# Nanobody mutations against pantetheine-phosphate adenylyltransferase

The target was pantetheine-phosphate adenylyltransferase from *Holdemania massiliensis*.

Target sequence: MKVVIPDAFDPLTWMHMDLIHRTVQIAEEVVLLVMENSALSDWFTIDQRIQIIRDNFPQCNTLQIQSGTGLIVDCVKAMNISVIIRPLTERNCLQSELKQASVNAVLEDQIETLFLPIRPEYAFIDSEAAKQVALFDGELSYFVPPSVLLPLKHKAESLKYLIRRETG

Starting nanobody, numbered sequentially along the chain: EVQLVESGGGLVQAGGSLRLSCVASGINKDKTFMAWYRQPPGNERDWVATIFYDLTFYADSVKGRFTVSRDNAKNTLYLQMNSLEPEDTATYYCWDFKNAIWGQGTLVTVSS

Folding the sequences together gives this model.
């Protein structure tokens, strides 16, 4: 079975690490589809995000990484993949995830969405939480793998400098 | 209740070796996601090494000298520390990501 995990990975977190690790145990091929949504809101470039992922899975032949823009279903169809893997967490509403999966199925009726429940220890770990912890100089190692630590700190410092200029 | 107990610290000469142990007890003994941190005297706690399933990660300052491993049968996380330097002097703590708990620490002193 060949599956795709679409996400911004901006940045990669331990929740993503767990999702990827579990998915490669159940699928023969896993494509991480790194989505570019908005250059204004994204903290890291597509190339930075891809490199961070590669650094954390250096010897995983099951895993491929591609980037995409626009509708997820169009990217997934272009790769000849019919299965999307999505995490299910306490924080993301099941209703919202089911609505998105239904929209995708209406757009491409051959595409199925499978949900992996996120384990409780990762429930509070997502990219937005990691960004907030970075902006408040919190301990990042609980949220992100080590290759993300310095880049995330540096980006947060750069943004705090801009905020101080705006308010100062 | 999960508890972590570190041991194996002590005084060692520069260039020497030590092996630290972190023994977990309690209901949830899963050791798939754990880390070692250290707190040098008068400084903040620094990340040292992480084990995530069969993946291991190391701070640049210890890469090639330290090795993290685990023995699931003994519910024990290990840190093998080789080629110790005076800068490695710290209290070493293990961290269990699953239960969000710290051990009480074990002191390592590296003399020149």
């Amino acid at each position: 079975m060949k599956v795709v995990i679409p996400d911004a990975f901006d940045p990669l977190t331990w929740m993503h690490m767990d999702l990827i690790h579990r998915t490669v145990q159940i699928a023969e091929e896993v494509v991480l589809l790194v989505m570019e949504n908005s250059a204004l809101s994204d903290w890291f470039t597509i190339d930075q995000r891809i490199q961070i992922i590669r650094d954390n899975f250096p010897q995983c032949n099951t895993l491929q990484i591609q980037s995409g823009t626009g509708l997820i279903v169009d990217c997934v169809k272009a790769m000849n993949i019919s299965v999307i893997i999505r995490p299910l967490t306490e924080r993301n509403c099941l209703q919202s995830e089911l609505k998105q999966a239904s929209v995708n199925a209406v757009l491409e009726d051959q595409i199925e969405t499978l949900f992996l429940p996120i384990r409780p220890e990762y429930a509070f770990i997502d990219s937005e939480a990691a960004k907030q912890v970075a902006l408040f100089d919190g301990e990042l190692s609980y949220f992100v793998p080590p290759s993300v630590l310095l880049p995330l700190k540096h980006k947060a410092e750069s943004l705090k400098y801009l905020i101080r200029r705006e308010t100062g | 209740e999960v508890q972590l107990v570190e041991s194996g610290g002590g005084l060692v000469q520069a260039g020497g070796s030590l092996r630290l142990s972190c023994v977990a007890s309690g209901i949830n003994k899963d050791k798939t996601f754990m880390a070692w941190y250290r707190q040098p005297p008068g400084n903040e706690r620094d990340w040292v090494a992480t084990i995530f399933y069969d993946l291991t990660f190391y701070a640049d300052s210890v890469k090639g000298r330290f090795t993290v491993s685990r023995d699931n049968a003994k519910n024990t996380l290990y840190l093998q520390m080789n080629s110790l330097e005076p800068e490695d002097t710290a209290t070493y703590y293990c961290w269990d990501f699953k239960n969000a708990i710290w051990g009480q620490g074990t002191l390592v002193t590296v003399s020149s």

All structures, and all verdicts on whether a mutation strengthened, weakened or preserved binding, came from computation rather than measurement.

## Trial 1: F33Y/F52I

F33Y/F52I was computed to be highly unfavorable, so the starting design remained the template. The binder's Phe33 (CDR1) had rested against target Trp14 and Tyr122, and its Phe52 (CDR2) against Trp14, Met17 and Asp18. The mutant could not be placed reliably on the target, leaving no new contacts to interpret. Either the added hydroxyl or the lost ring may have disturbed the fit around Trp14.

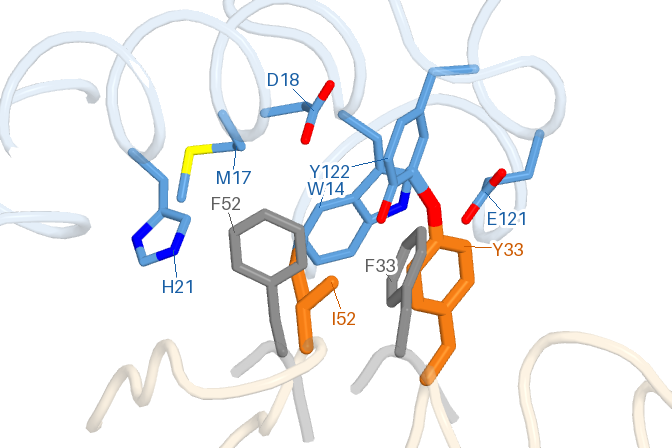
F33Y/F52I near target Trp14, Met17, Asp18 and Tyr122, with old side chains in gray, new ones in orange and target residues in blue. Dashes in these pictures mark polar contacts in a single prediction; the discussion ignores those that don't recur across predictions.

## Trial 2: K98R

K98R was predicted to be harmless but no real gain, and was not kept. In CDR3, Lys98 had lain against target Glu121. Arginine formed a salt bridge with that glutamate and a hydrogen bond to target Tyr122, but also brought its positive charge near target Arg119. Attraction and repulsion may have roughly cancelled.

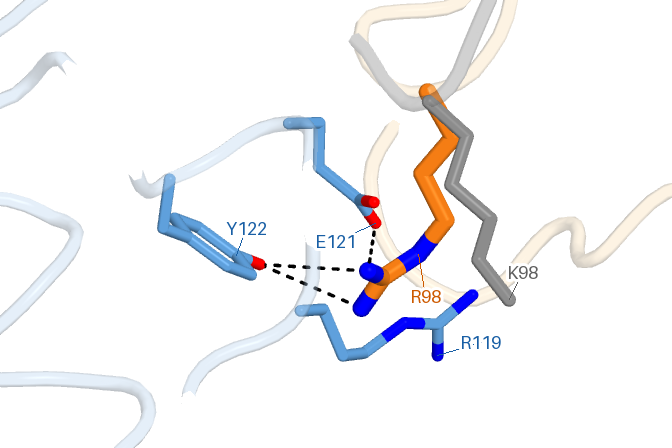
K98R beside target Arg119, Glu121 and Tyr122.

## Trial 3: L55W

L55W was computed to be strongly favorable and became the template. Leu55 in CDR2 had only grazed target Met17, Asn56 and Phe57, whereas tryptophan settled against Met17, His21 and Phe57. The broad indole probably filled a largely nonpolar patch that leucine could not cover. Nearby, the binder's Asp54 gained a hydrogen bond to target His21 and its Phe52 reached target Tyr122, although its Phe97 left target Tyr142.

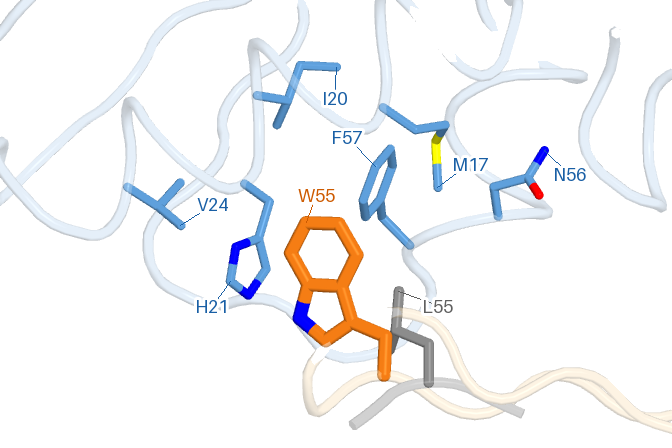
L55W among target Met17, Ile20, His21, Val24, Asn56 and Phe57.

## Trial 4: F33N/F97Q

The pair F33N/F97Q was predicted to be helpful and was carried forward. Asn33 kept the contact with target Trp14 but gave up Tyr122. In CDR3, Phe97 had been lying against target Glu121, Tyr122 and Ile125; Gln97 instead sat against Tyr122 and Tyr142 and hydrogen-bonded to the Tyr142 backbone. An amide can satisfy exposed backbone groups as a phenyl ring cannot, which may have helped, though neither mutation was tested alone. The binder's Trp95 also replaced its Tyr37 as the hydrogen-bond partner of target Ser141.

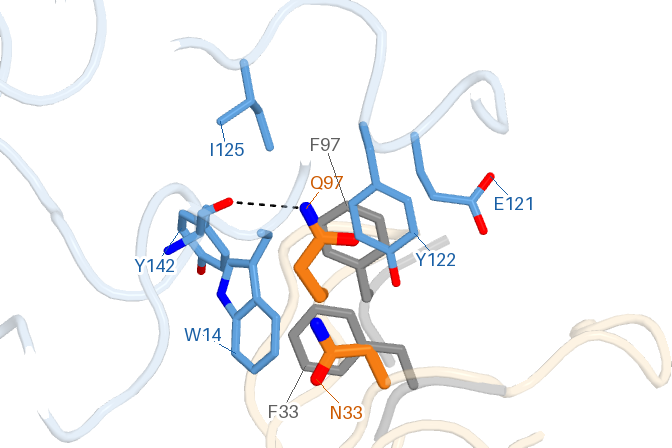
F33N/F97Q with target Trp14, Glu121, Tyr122, Ile125 and Tyr142.

## Trial 5: K98N/A100Y

K98N/A100Y was computed to be unfavorable and was dropped. Asn98 hydrogen-bonded to target Glu121, which lysine had simply touched. Ala100 in CDR3 had nestled against target Tyr142 and bonded to it through its own backbone. Tyr100 touched target Phe124 and Tyr142 and bonded to the Glu121 backbone, but the bond to Tyr142 disappeared, as did binder Trp95's hold on target Ser141. The larger residue may have shifted the loop.

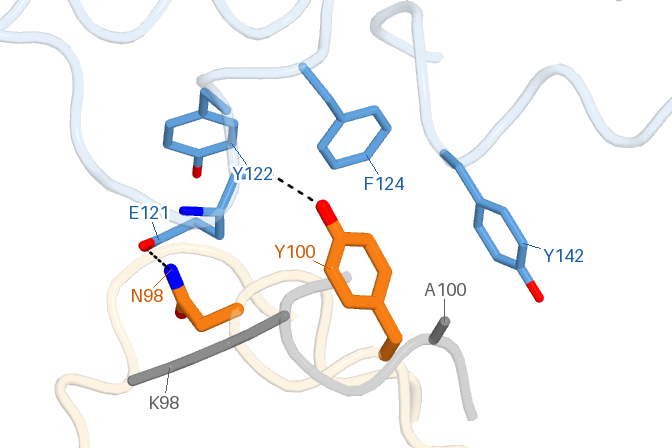
K98N/A100Y near target Glu121, Tyr122, Phe124 and Tyr142.

## Trial 6: Y53Q/F57S

Y53Q/F57S was predicted to be very harmful, and the template stood. In CDR2, Gln53 still touched target His21 but lacked the tyrosine's hydrogen bond to Asp18. The binder's Phe57 had covered target Met17 and Asn56, while serine reached only Asn56. Removing both rings probably thinned the packing on this helical surface, and hydrogen bonds to target Ser141 and Tyr142 were lost farther away.

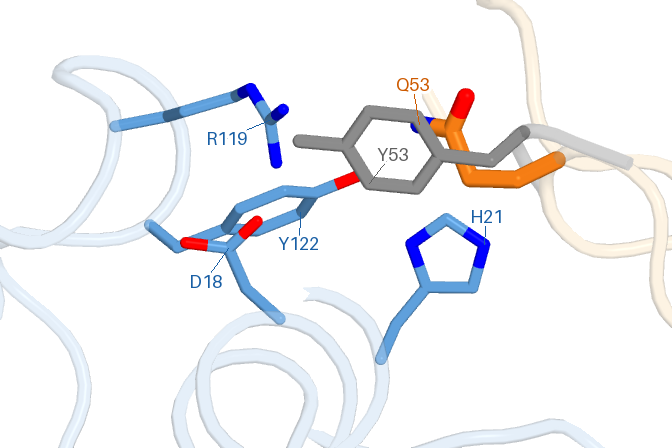
Y53Q beside target Asp18, His21, Arg119 and Tyr122.

## Trial 7: N28T

N28T was computed to be neutral and was not adopted. Neither asparagine nor threonine at this CDR1 position made a lasting contact with the target, consistent with a site outside the interface.

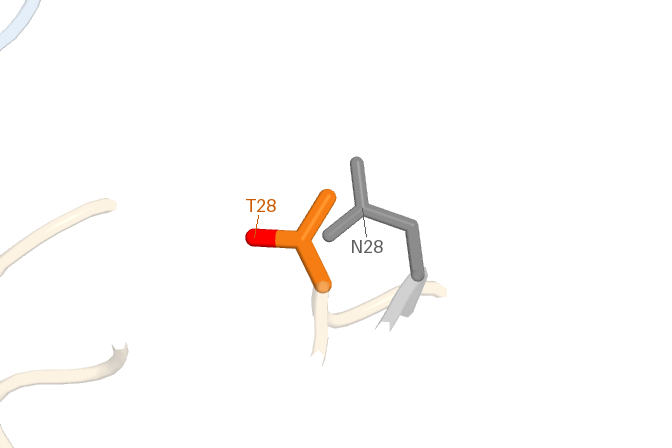
N28T, with no target residue close enough to be drawn.

## Trial 8: Y53R/K98N

Predicted binding was essentially unchanged by Y53R/K98N, so the template stayed. Arg53 kept the contact with target His21, lost the hydrogen bond to Asp18, and lay against Arg119 despite their like charges. Asn98 traded lysine's contact with target Glu121 for a hydrogen bond to Tyr122. Arginine's flat guanidinium may have partly stood in for the ring. Since Asn98 was tolerated here, suspicion for trial 5 fell more on A100Y.

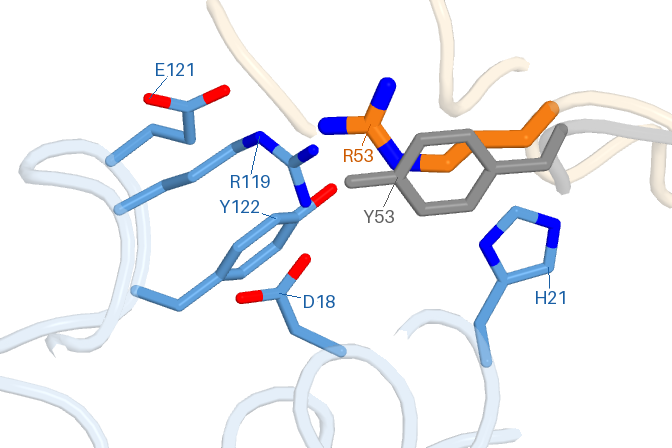
Y53R near target Asp18, His21 and Arg119.

## Trial 9: K31S/T56I

K31S/T56I was computed to be favorable and gave the next template. Neither position 31 in CDR1 nor position 56 in CDR2 touched the target consistently, before or after. Their neighbors gained contacts, binder Thr32 with target Arg119 and binder Tyr53 with target Asp18. An indirect effect on loop shape was plausible, but the contacts did not establish a cause.

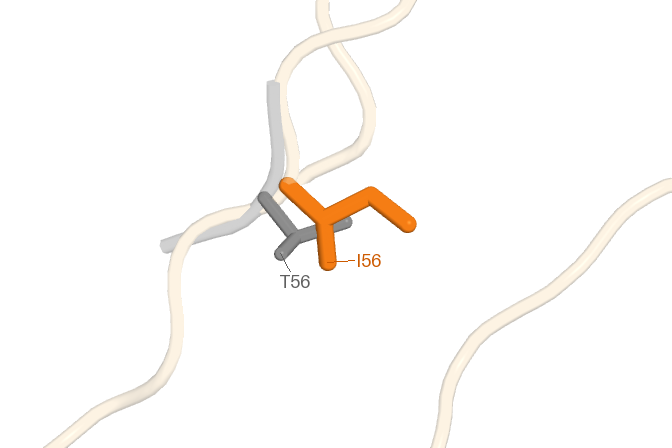
T56I, with no target residue near enough to be shown.

## Trial 10: D30K/Q97F

D30K/Q97F was predicted to be severely harmful and was discarded. The backbone of Asp30 in CDR1 had hydrogen-bonded to target Arg119; Lys30 made no stable contact and may have been repelled by that arginine. Gln97, which in this template bonded to the backbones of target Glu121 and Tyr142, gave way to a ring resting on Trp14 and Tyr122. The loss of those polar anchors fitted trial 4, although the charge reversal could have shared the blame.

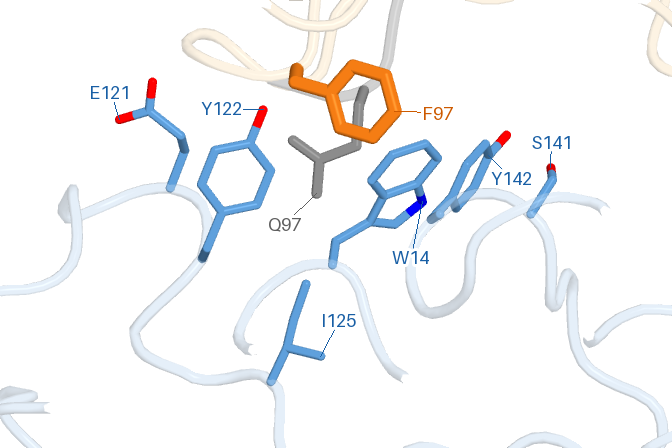
Q97F among target Trp14, Glu121, Tyr122 and Tyr142.

## Trial 11: W95Y/Q97Y

The CDR3 pair W95Y/Q97Y was computed to be strongly unfavorable and was set aside. Trp95 had spanned target Trp14, Ser141 and Tyr142. Tyr95 kept the hydrogen bond and contact with Ser141 but reached neither aromatic residue. Tyr97 lay against target Trp14 and Ser141, without glutamine's bonds to the target backbone. Both the smaller ring at 95 and the missing amide at 97 may have contributed.

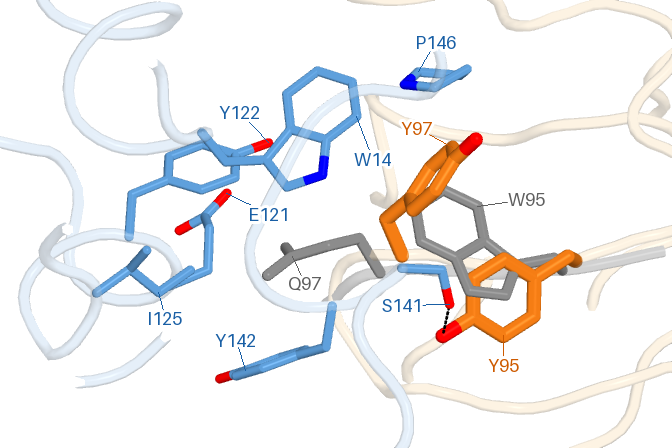
W95Y/Q97Y with target Trp14, Glu121, Tyr122, Ser141 and Tyr142.

## Trial 12: N33I

On its own, N33I was predicted to be very harmful, and Asn33 was retained. Isoleucine kept the contact with target Trp14 and even added Tyr122. Around it, however, binder Thr32 lost target Arg119, binder Phe52 lost Tyr122, and binder Tyr53 no longer lay against Asp18. The branched, nonpolar side chain may have nudged CDR1 and CDR2 out of position, at a cost greater than its local gain.

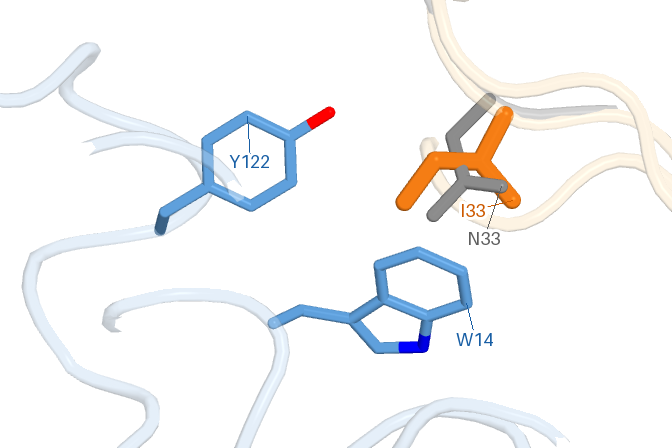
N33I beside target Trp14 and Tyr122.

## Trial 13: T50M/Y53W

T50M/Y53W was computed to be unfavorable and was not kept. In CDR2, Met50 made fuller contact with target Trp14 and Pro146, which threonine had only brushed. Trp53 stayed against target His21 and Arg119 but lost Asp18 altogether. The binder's Trp55 also slipped off target Met17, suggesting that the added bulk at one or both positions displaced better packing.

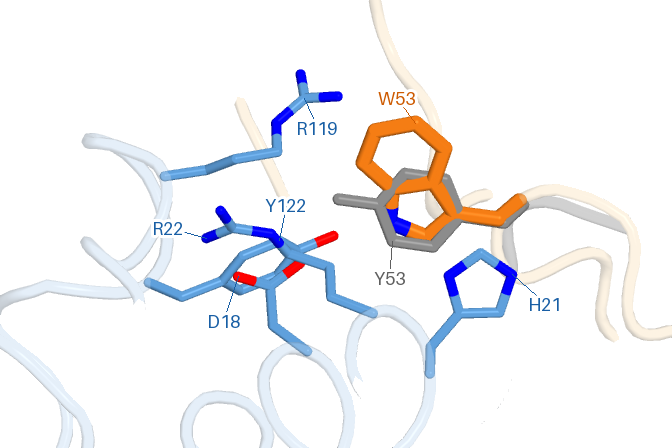
Y53W near target Asp18, His21, Arg22 and Arg119.

## Trial 14: D30N/Y53F

D30N/Y53F was predicted to be harmless, without improving on the template, and was left behind. Asn30 lost the backbone hydrogen bond to target Arg119. Phe53 remained against target His21 and Arg119 but no longer bonded to or touched Asp18. Both hydrogen bonds therefore looked dispensable. By inference, the damage in trial 10 came from the lysine or from Q97F, more than from losing Asp30's bond.

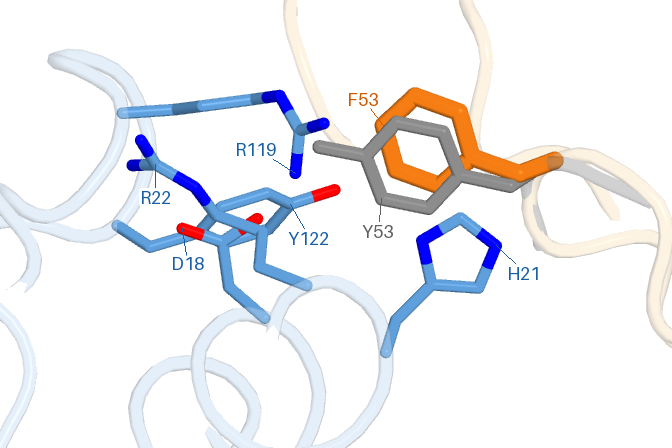
Y53F beside target Asp18, His21, Arg22 and Arg119.

## Trial 15: N33S/D54Q

N33S/D54Q was computed to be highly unfavorable and was rejected. Ser33 still touched target Trp14, but Gln54 in CDR2 only skimmed target His21, to which aspartate had been hydrogen-bonded. The binder's Phe52 and Tyr53 stopped packing against target Asp18, and its Trp55 left Met17. The short carboxylate may have helped seat CDR2, though the serine could also have been responsible.

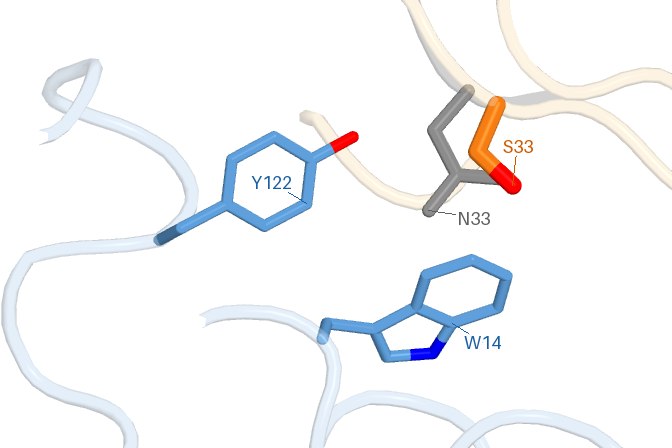
N33S near target Trp14 and Tyr122.

## Trial 16: N33V/I101Y

N33V/I101Y was predicted to be very harmful, leaving the template unchanged. Val33 touched target Trp14, as asparagine had. Ile101 in CDR3 had marginal contact with target Tyr142, and Tyr101 made no steady contact at all. Binder Thr32 again lost target Arg119, and binder Trp95 lost target Trp14. The resemblance to N33I pointed toward the branched residue at 33, without clearing I101Y.

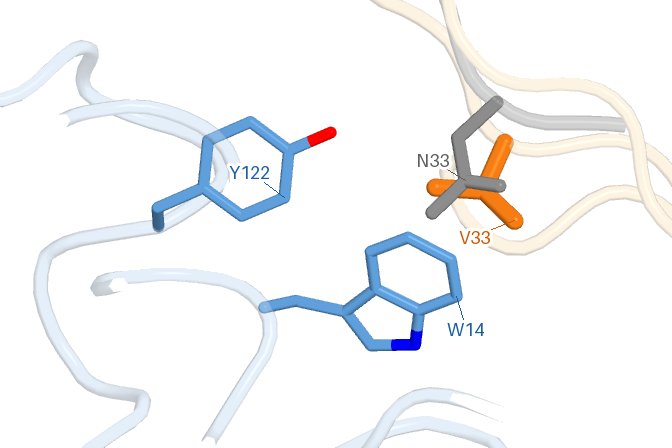
N33V beside target Trp14 and Tyr122.

## The final design

The best design was the template from trial 9, carrying K31S/F33N/L55W/T56I/F97Q. It was computed to be far more favorable than the starting nanobody, and its interface was modelled with confidence.

Final sequence: EVQLVESGGGLVQAGGSLRLSCVASGINKDSTNMAWYRQPPGNERDWVATIFYDWIFYADSVKGRFTVSRDNAKNTLYLQMNSLEPEDTATYYCWDQKNAIWGQGTLVTVSS

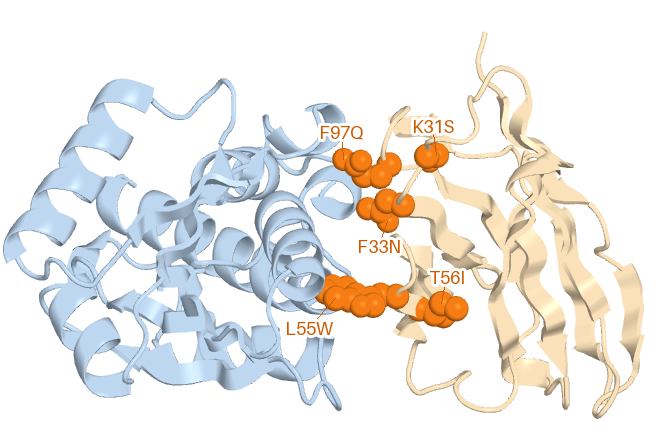
The final complex, with the target in pale blue, the binder in pale orange and side chains that differ from the start as orange spheres.

## What this target wants from a binder

The predictions favored aromatic cover from CDR2 over the target's helical surface from Trp14 to Val24. The clearest gain came from binder Trp55, which finally lay across target Met17, Ile20, His21, Val24 and Phe57. Beside it, the binder's Phe52 covered target Trp14, Met17, Asp18, His21 and Tyr122, its Phe57 touched Met17, and its Asp54 bonded to His21. Position 53 accepted tyrosine, phenylalanine or arginine in the combinations tried, with no apparent need for a hydrogen bond to target Asp18.

Around target Ser141 and Tyr142, the predictions favored tryptophan at binder position 95, glutamine at 97 to bond with the target backbone, and a small residue at 100. Asparagine was preferred at 33, against target Trp14, while 28 and 98 were tolerant. Ser31 and Ile56 helped as a pair without steady target contact. In the framework, binder Trp47 rested on target Pro146 and Trp102 bonded to Tyr142, while Glu44 and Arg45 formed salt bridges with target Lys153 and Glu139; none of these was varied.

The predictions disfavored isoleucine at binder position 33. With less certainty, because the mutations came in pairs, they also argued against valine, serine or tyrosine there, rings at 97, lysine at 30, extra bulk at 50, 53 or 100, and replacing Phe52, Asp54, Phe57 or Trp95. New contacts at a mutated residue often brought no predicted benefit when its neighbors lost theirs.